# Nanobody design against a TM0996/MTH895 family glutaredoxin-like protein

Target, a bacterial TM0996/MTH895 family glutaredoxin-like protein: MEIKVLGPGCARCRQLEKDVRNLLGEINVATDLEKIEDMNEFAEYNVVVTPALVINGQVKMAGKVPTKGQLKEWIEEAANG

Starting nanobody, numbered sequentially along the chain: QVQLVESGGGLVQAGGSLRLSCAASGRTSDIIATGWFRQAQGKEREFVATIFWEDGYAYYTNSVKGRFTISRDDATNTVYLQMNSLKPEDTAIYYCAAMSVTLDSSSGKPRYPTYWGQGTQVTVSS

Backbone model:
Amino acid sequence: MEIKVLGPGCARCRQLEKDVRNLLGEINVATDLEKIEDMNEFAEYNVVVTPALVINGQVKMAGKVPTKGQLKEWIEEAANG
Amino acid sequence: QVQLVESGGGLVQAGGSLRLSCAASGRTSDIIATGWFRQAQGKEREFVATIFWEDGYAYYTNSVKGRFTISRDDATNTVYLQMNSLKPEDTAIYYCAAMSVTLDSSSGKPRYPTYWGQGTQVTVSS
Repeated sequence: MEIKVLGPGCARCRQLEKDVRNLLGEINVATDLEKIEDMNEFAEYNVVVTPALVINGQVKMAGKVPTKGQLKEWIEEAANG
Repeated sequence: QVQLVESGGGLVQAGGSLRLSCAASGRTSDIIATGWFRQAQGKEREFVATIFWEDGYAYYTNSVKGRFTISRDDATNTVYLQMNSLKPEDTAIYYCAAMSVTLDSSSGKPRYPTYWGQGTQVTVSS
């Protein structure tokens, strides 16, 4: 399971990263969380707007911070797949 | 489901100006942001600018700040990139891209597809 947070370090991007790290710790999942702050890499992920959450190569949300319930659902789905 | 057509590219002298257009058609009400990327020969595609459709908030890569302006026209579903004070280093194929939100009918969950135009060449001679 690969989780990527895309954004240039804005407050919402930092909030998303924090929420993901906290959730991974709560459910005891060891996985790589990568921050992509270089806007030149956004095209590689087909991302036009930030913050963006990408799990296993799929954009789950862009342009806003998801709820913690949404994050949990997506991360558990990816961990069980 | 969204088609993008760029126009406005061409050959211009250094210090000159061009305005690029990106016209969207199809399910344009689903678009949340439109941006411009560029690719110089032998280089990877790089970000230039993006604008939110809802409120017009825009952000730019550092090398174009103060020279380029992104804007949108609600009536025509068109996004513009006004490029002033052009430099030879701005020579590239410019692509517009739009990110949308839709609901996956089978799962009911949102999807964020991205659509790309075919590109328009901008050449800045010294």

All structures and effects described here are a model's predictions, plausible but untested by experiment.

## CDR3 at positions 99 and 112

The first mutant combines M99I and Y112F and scores below the starting design. Originally, Met99 rests against target Val47, Val48 and Ala62, and Tyr112 lies along the target strand from Val59 to Ala62. The mutant has no reliable pose, so either the branched isoleucine or the missing hydroxyl could be responsible.

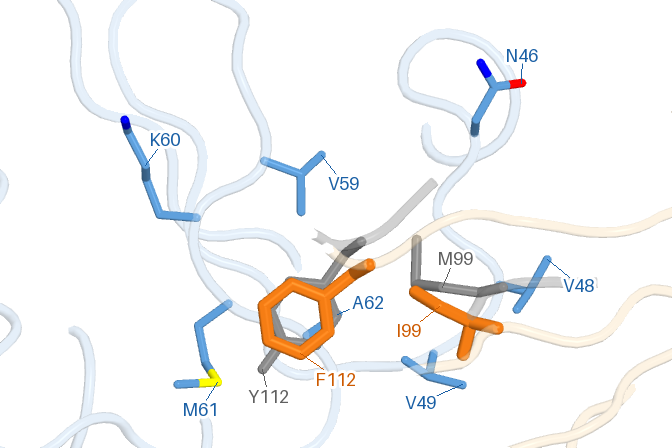
Y112F and M99I near target Val48, Val49 and Val59 to Ala62, with old side chains gray, new ones orange and target residues blue. Only one of the repeated predictions is pictured each time, with dashes for its possible hydrogen bonds; a bond that most other predictions lack is treated as absent in the text.

M99Q alone leaves the modelled interface about level, and the starting sequence remains the working design. Glutamine gives up target Val47, keeps Val48 and Ala62, reaches Val49 and hydrogen-bonds to the Val48 backbone. The polar gain may just offset the loss of methionine's hydrophobic packing.

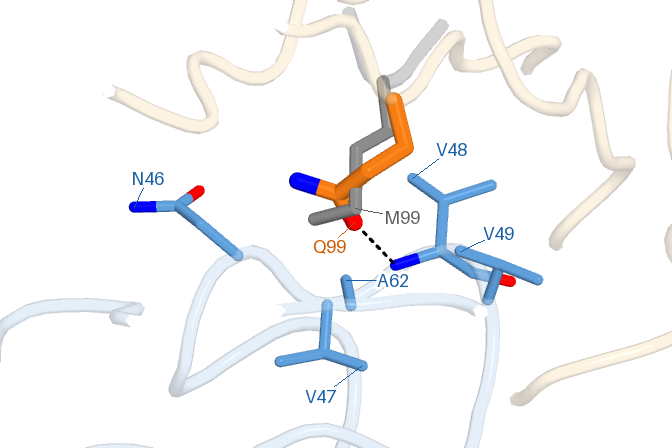
M99Q beside target Val47, Val48, Val49 and Ala62.

## CDR2 and the CDR3 side of the interface

With F52R and Y59F in CDR2, the modelled interface improves, and this mutant becomes the working design. Like the phenylalanine it replaces, Arg52 touches target Val49, but it also meets Arg12 and Gly63 and hydrogen-bonds to the backbone of target Thr50. Binder Glu54 and Asp55 now form salt bridges with Arg12, plausibly offsetting the repulsion between the arginines. Phe59 loses tyrosine's bond to the target Val48 backbone, keeps Met39 and adds Pro8. The two mutations' contributions cannot be separated.

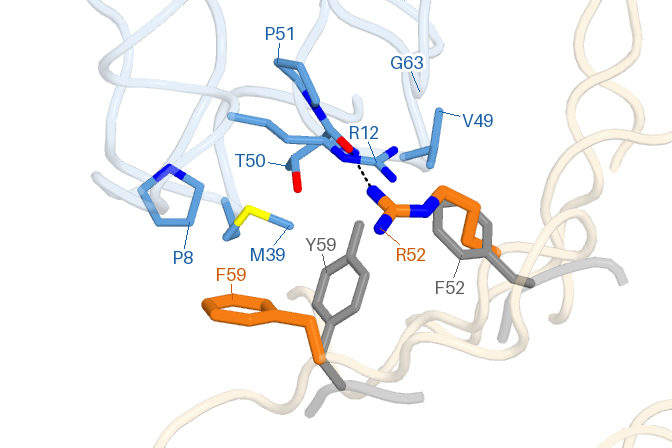
F52R and Y59F with target Pro8, Arg12, Met39, Val49 and Thr50.

The CDR3 mutant M99I, K109Y, Y112K scores far below the working design. It removes Lys109's salt bridges to target Glu73 and Glu77 and puts a charge where Tyr112 covered a largely hydrophobic strand. Either could be costly, as could Ile99, but no dependable pose emerges to tell them apart.

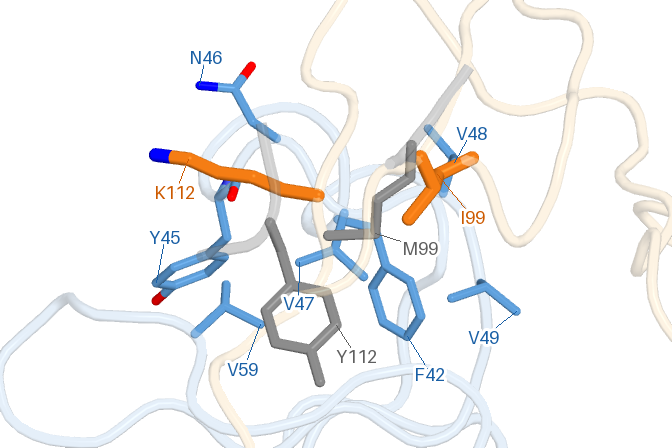
M99I and Y112K, laid onto the earlier design's pose, near target Val47 to Val49 and Val59.

Pairing E54W with K109F makes the modelled interface deteriorate sharply. Neither aromatic can replace the salt bridges that Glu54 makes to target Arg12 and Lys109 makes to Glu73 and Glu77. That may explain why the model cannot place this mutant with confidence.

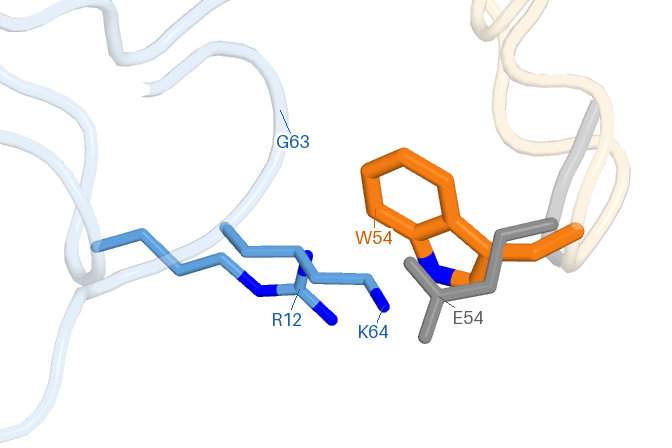
E54W, laid onto the earlier design's pose, near target Arg12, Gly63 and Lys64.

A33H, T50S and Y112H together also score far lower, with no settled pose. Histidine may crowd the spot where CDR1's Ala33 touches target Val49, and it offers the strand a smaller, more polar ring than Tyr112. Serine retains a hydroxyl, so it could in principle keep binder Thr50's bond to the target Val48 backbone.

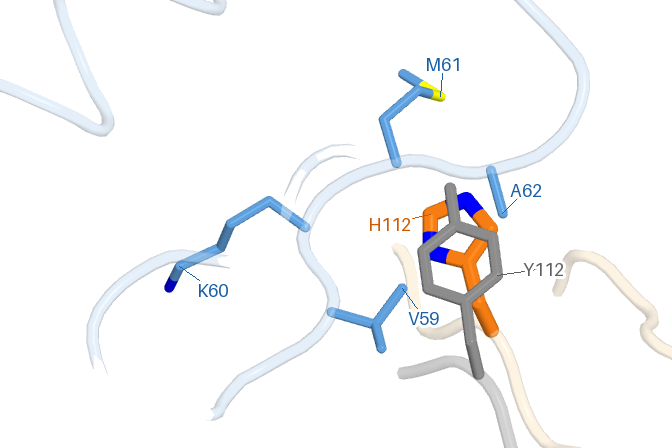
Y112H against target Val59, Lys60, Met61 and Ala62.

## The target's Val48–Val49 loop and its neighbours

M99Q, now in the background of Arg52 and Phe59, scores above the working design and is carried forward. Methionine's packing against target Val47, Val48, Val59 and Ala62 gives way to a hydrogen bond with the Val48 backbone and contact with Val49. Elsewhere, binder Tyr57 reaches target Cys10 and binder Thr114 reaches Val48. The same mutation made little difference earlier, so its value seems to depend on CDR2, perhaps because Phe59 no longer bonds to the Val48 backbone.

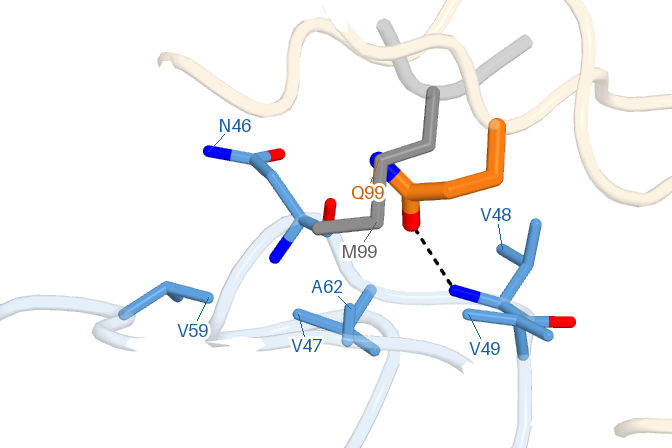
M99Q among target Val47, Val48, Val49, Val59 and Ala62.

The modelled interface deteriorates badly with A33Y and Y112S. A bulky ring replaces the methyl group next to target Val49, while a small serine replaces the ring covering Val59, Met61 and Ala62. Crowding at one site and a gap at the other are both plausible, though the pose is too uncertain to show either.

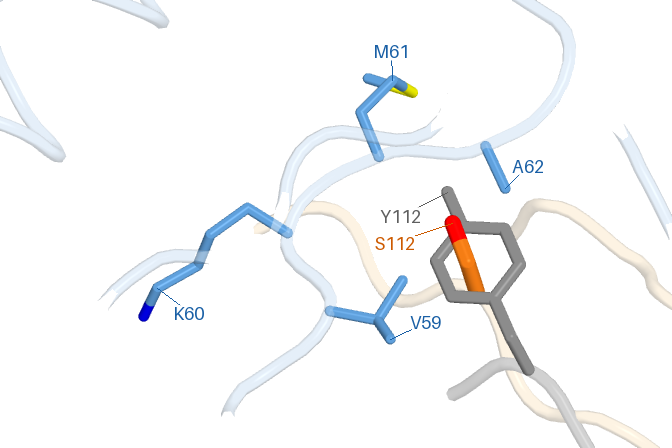
Y112S beside target Val59 to Ala62.

R111V scores about the same as the working design and is not retained. Neither arginine nor valine makes a lasting target contact from this CDR3 position, which fits the lack of effect.

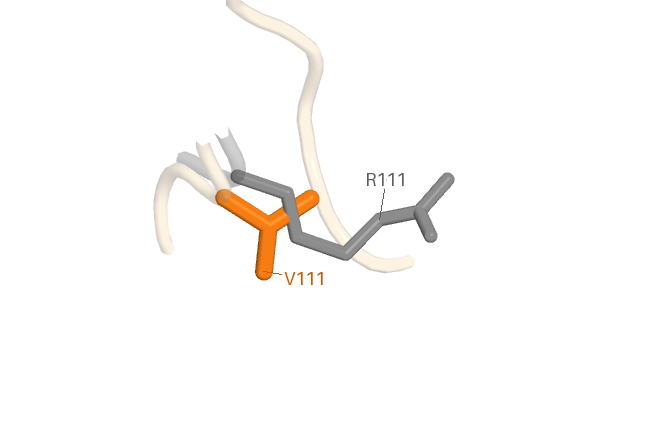
R111V, with no target residue close enough to be drawn.

A mutant carrying R52Y and Y57F falls far below the working design. Tyr52 preserves the contact with target Val49 and the bond to the target Thr50 backbone, but leaves Arg12. Binder Glu54 and Asp55 lose their salt bridges to Arg12, Phe57 leaves Cys10, and Phe59 leaves Pro8. New framework contacts with target Asn40 and Ala43 apparently do not compensate for CDR2's weaker engagement.

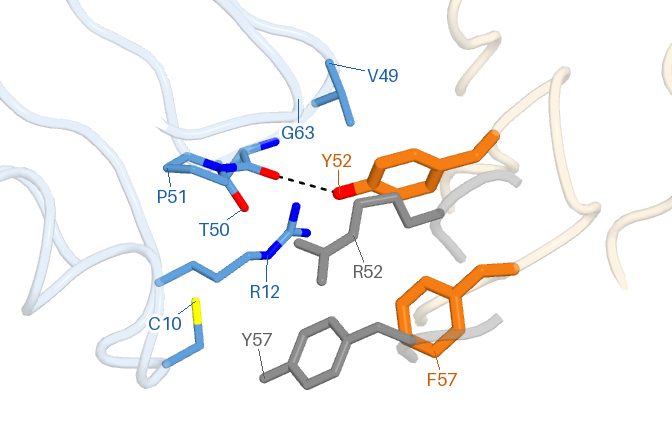
R52Y and Y57F near target Cys10, Arg12, Val49 and Thr50.

On its own, Y112E causes a steep deterioration and leaves no trustworthy pose. Tyr112 covers target Val59, Met61 and Ala62, a nonpolar surface that probably suits a broad ring much better than a carboxylate. This mutant isolates position 112 as important.

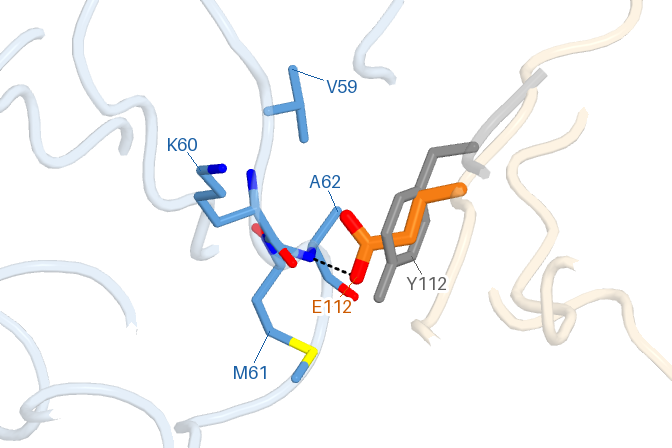
Y112E facing target Val59 to Ala62.

Combining R52F, E54D and Q99M scores far lower, again without a reliable pose. Two of the mutations restore starting residues, removing Arg52's bond to the target Thr50 backbone and Gln99's to the Val48 backbone. The third shortens the acid that pairs with target Arg12, and its own effect is hidden here.

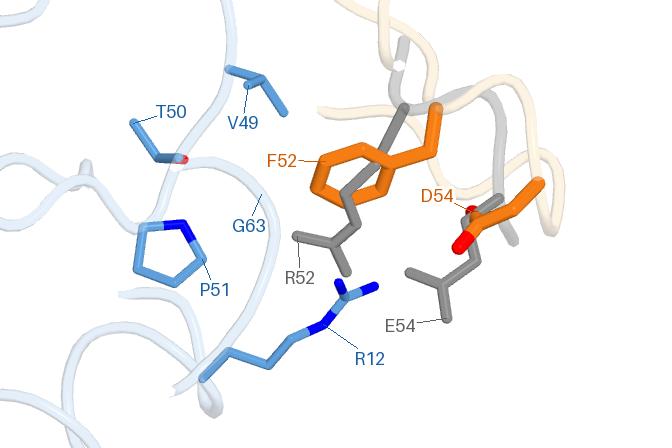
R52F and E54D near target Arg12, Val49, Thr50 and Gly63.

With A33D alone, the modelled interface deteriorates severely and no convincing pose is found. Ala33 sits against target Val49, where aspartate would probably be both too large and partly buried without a partner for its charge.

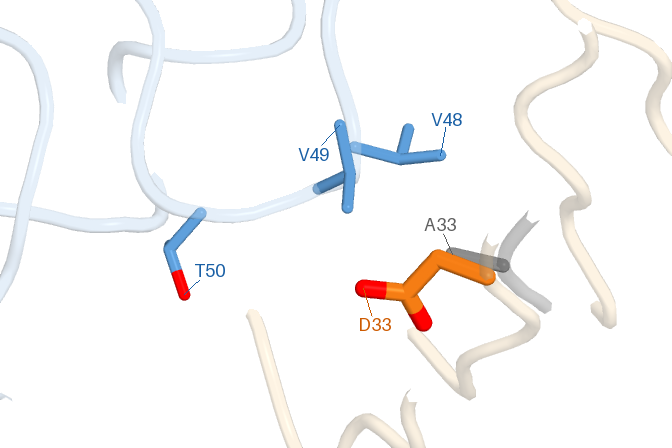
A33D next to target Val48, Val49 and Thr50.

## Around target Arg12 and Val48

E54D, S107T and P110A together score above the working design and replace it. Asp54 keeps the salt bridge to target Arg12 with a shorter side chain, while CDR3 positions 107 and 110 have no steady target contact before or after. The contacts do not explain the gain, and no single mutation can be credited.

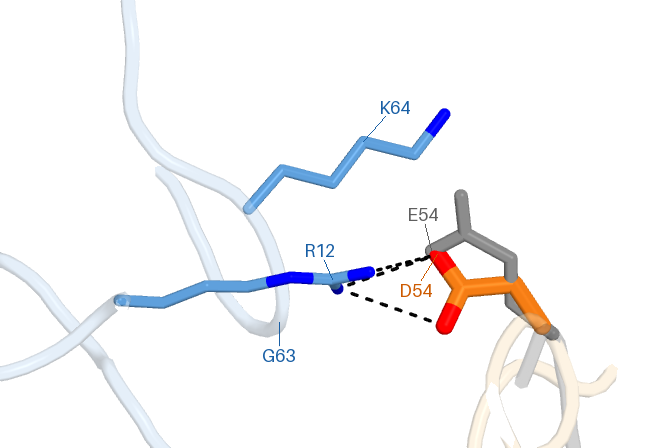
E54D with target Arg12, Gly63 and Lys64.

The binder mutation T50R makes the modelled interface much worse. Arginine lies against target Val48 and Val49 but loses threonine's hydrogen bond to the Val48 backbone. Binder Arg52 also loses its packing on Arg12 and Val49, and binder Phe47 its backbone bond to Asn40. Despite new contacts elsewhere, the long, charged side chain seems to unsettle its neighbours.

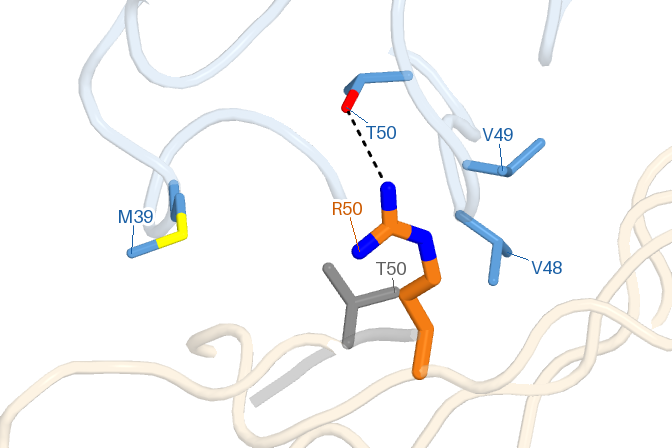
Binder T50R near target Met39, Val48, Val49 and Thr50.

D54E, Q99M and A110R jointly score far below the working design. Glu54 still pairs with target Arg12, and Arg110 only grazes Gln70. Met99 regains its hydrophobic contacts but cannot make glutamine's bond to the Val48 backbone, and binder Tyr57 leaves Cys10. Those losses may contribute, although Glu54 and Met99 were both present in earlier working designs.

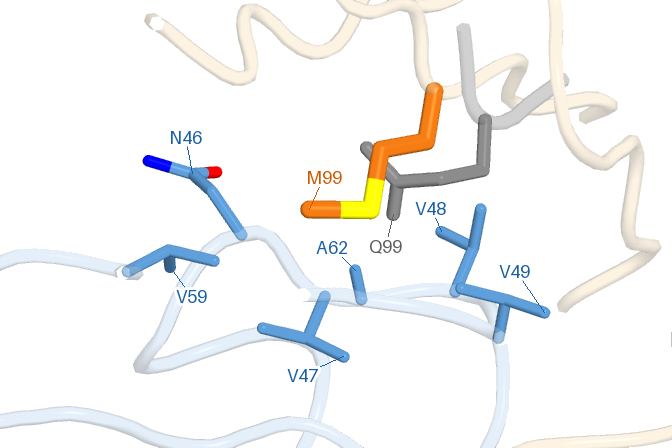
Q99M beside target Val47 to Val49, Val59 and Ala62.

Y57E brings a large deterioration. Glu57 trades tyrosine's contact with target Cys10 for a salt bridge to Arg12, while binder Asp54 loses its own bridge and Arg52 leaves Val49. The extra acid appears to compete for Arg12 rather than add support.

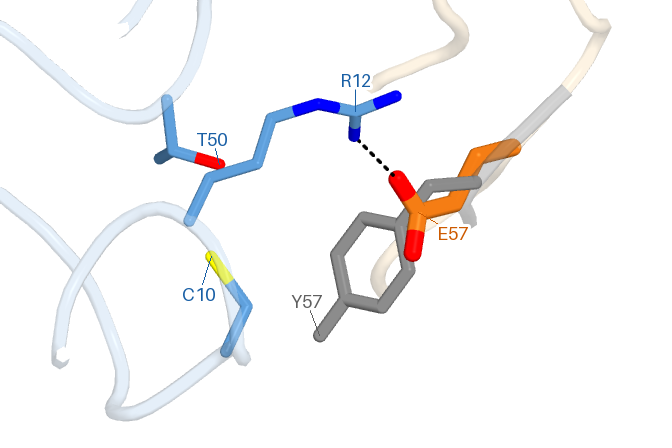
Y57E near target Cys10, Arg12 and Thr50.

## The complex as a whole

The best design carries F52R, E54D, Y59F, M99Q, S107T and P110A. It scores far above the start, and its predicted interface is moderately confident.

Final sequence: QVQLVESGGGLVQAGGSLRLSCAASGRTSDIIATGWFRQAQGKEREFVATIRWDDGYAFYTNSVKGRFTISRDDATNTVYLQMNSLKPEDTAIYYCAAQSVTLDSSTGKARYPTYWGQGTQVTVSS

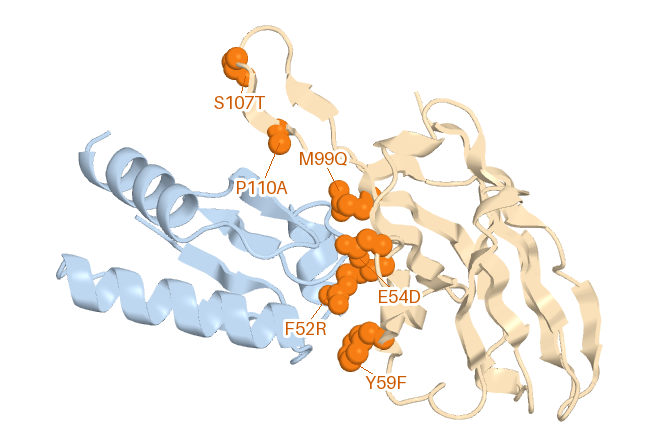
The final complex, with the target pale blue, the binder pale orange and side chains that differ from the start as orange spheres.

## What the target wants from a binder

The predictions favor a binder that covers the target's Val48–Val49 loop while hydrogen-bonding to its backbone. Binder Thr50 and Gln99 bond to Val48, Arg52 bonds to target Thr50, and a small, nonpolar Ala33 fits against Val49.

Around target Arg12, they favor acids at binder positions 54 and 55 alongside Arg52, with Tyr57 on Cys10 and Phe59 on Pro8 and Met39. On the CDR3 side, they favor Tyr112 over target Val59, Met61 and Ala62, and every mutant that replaces it scores lower. Binder Phe37, Phe47, Ala97 and Thr114 add contacts but are never varied, Lys109 is never tested alone, and position 111 tolerates valine.

The predictions argue against acids at binder positions 33, 57 and 112, against arginine at 50 and, less directly, against bulk at 33. A new salt bridge or extra packing does not appear to pay when it displaces the contacts around it.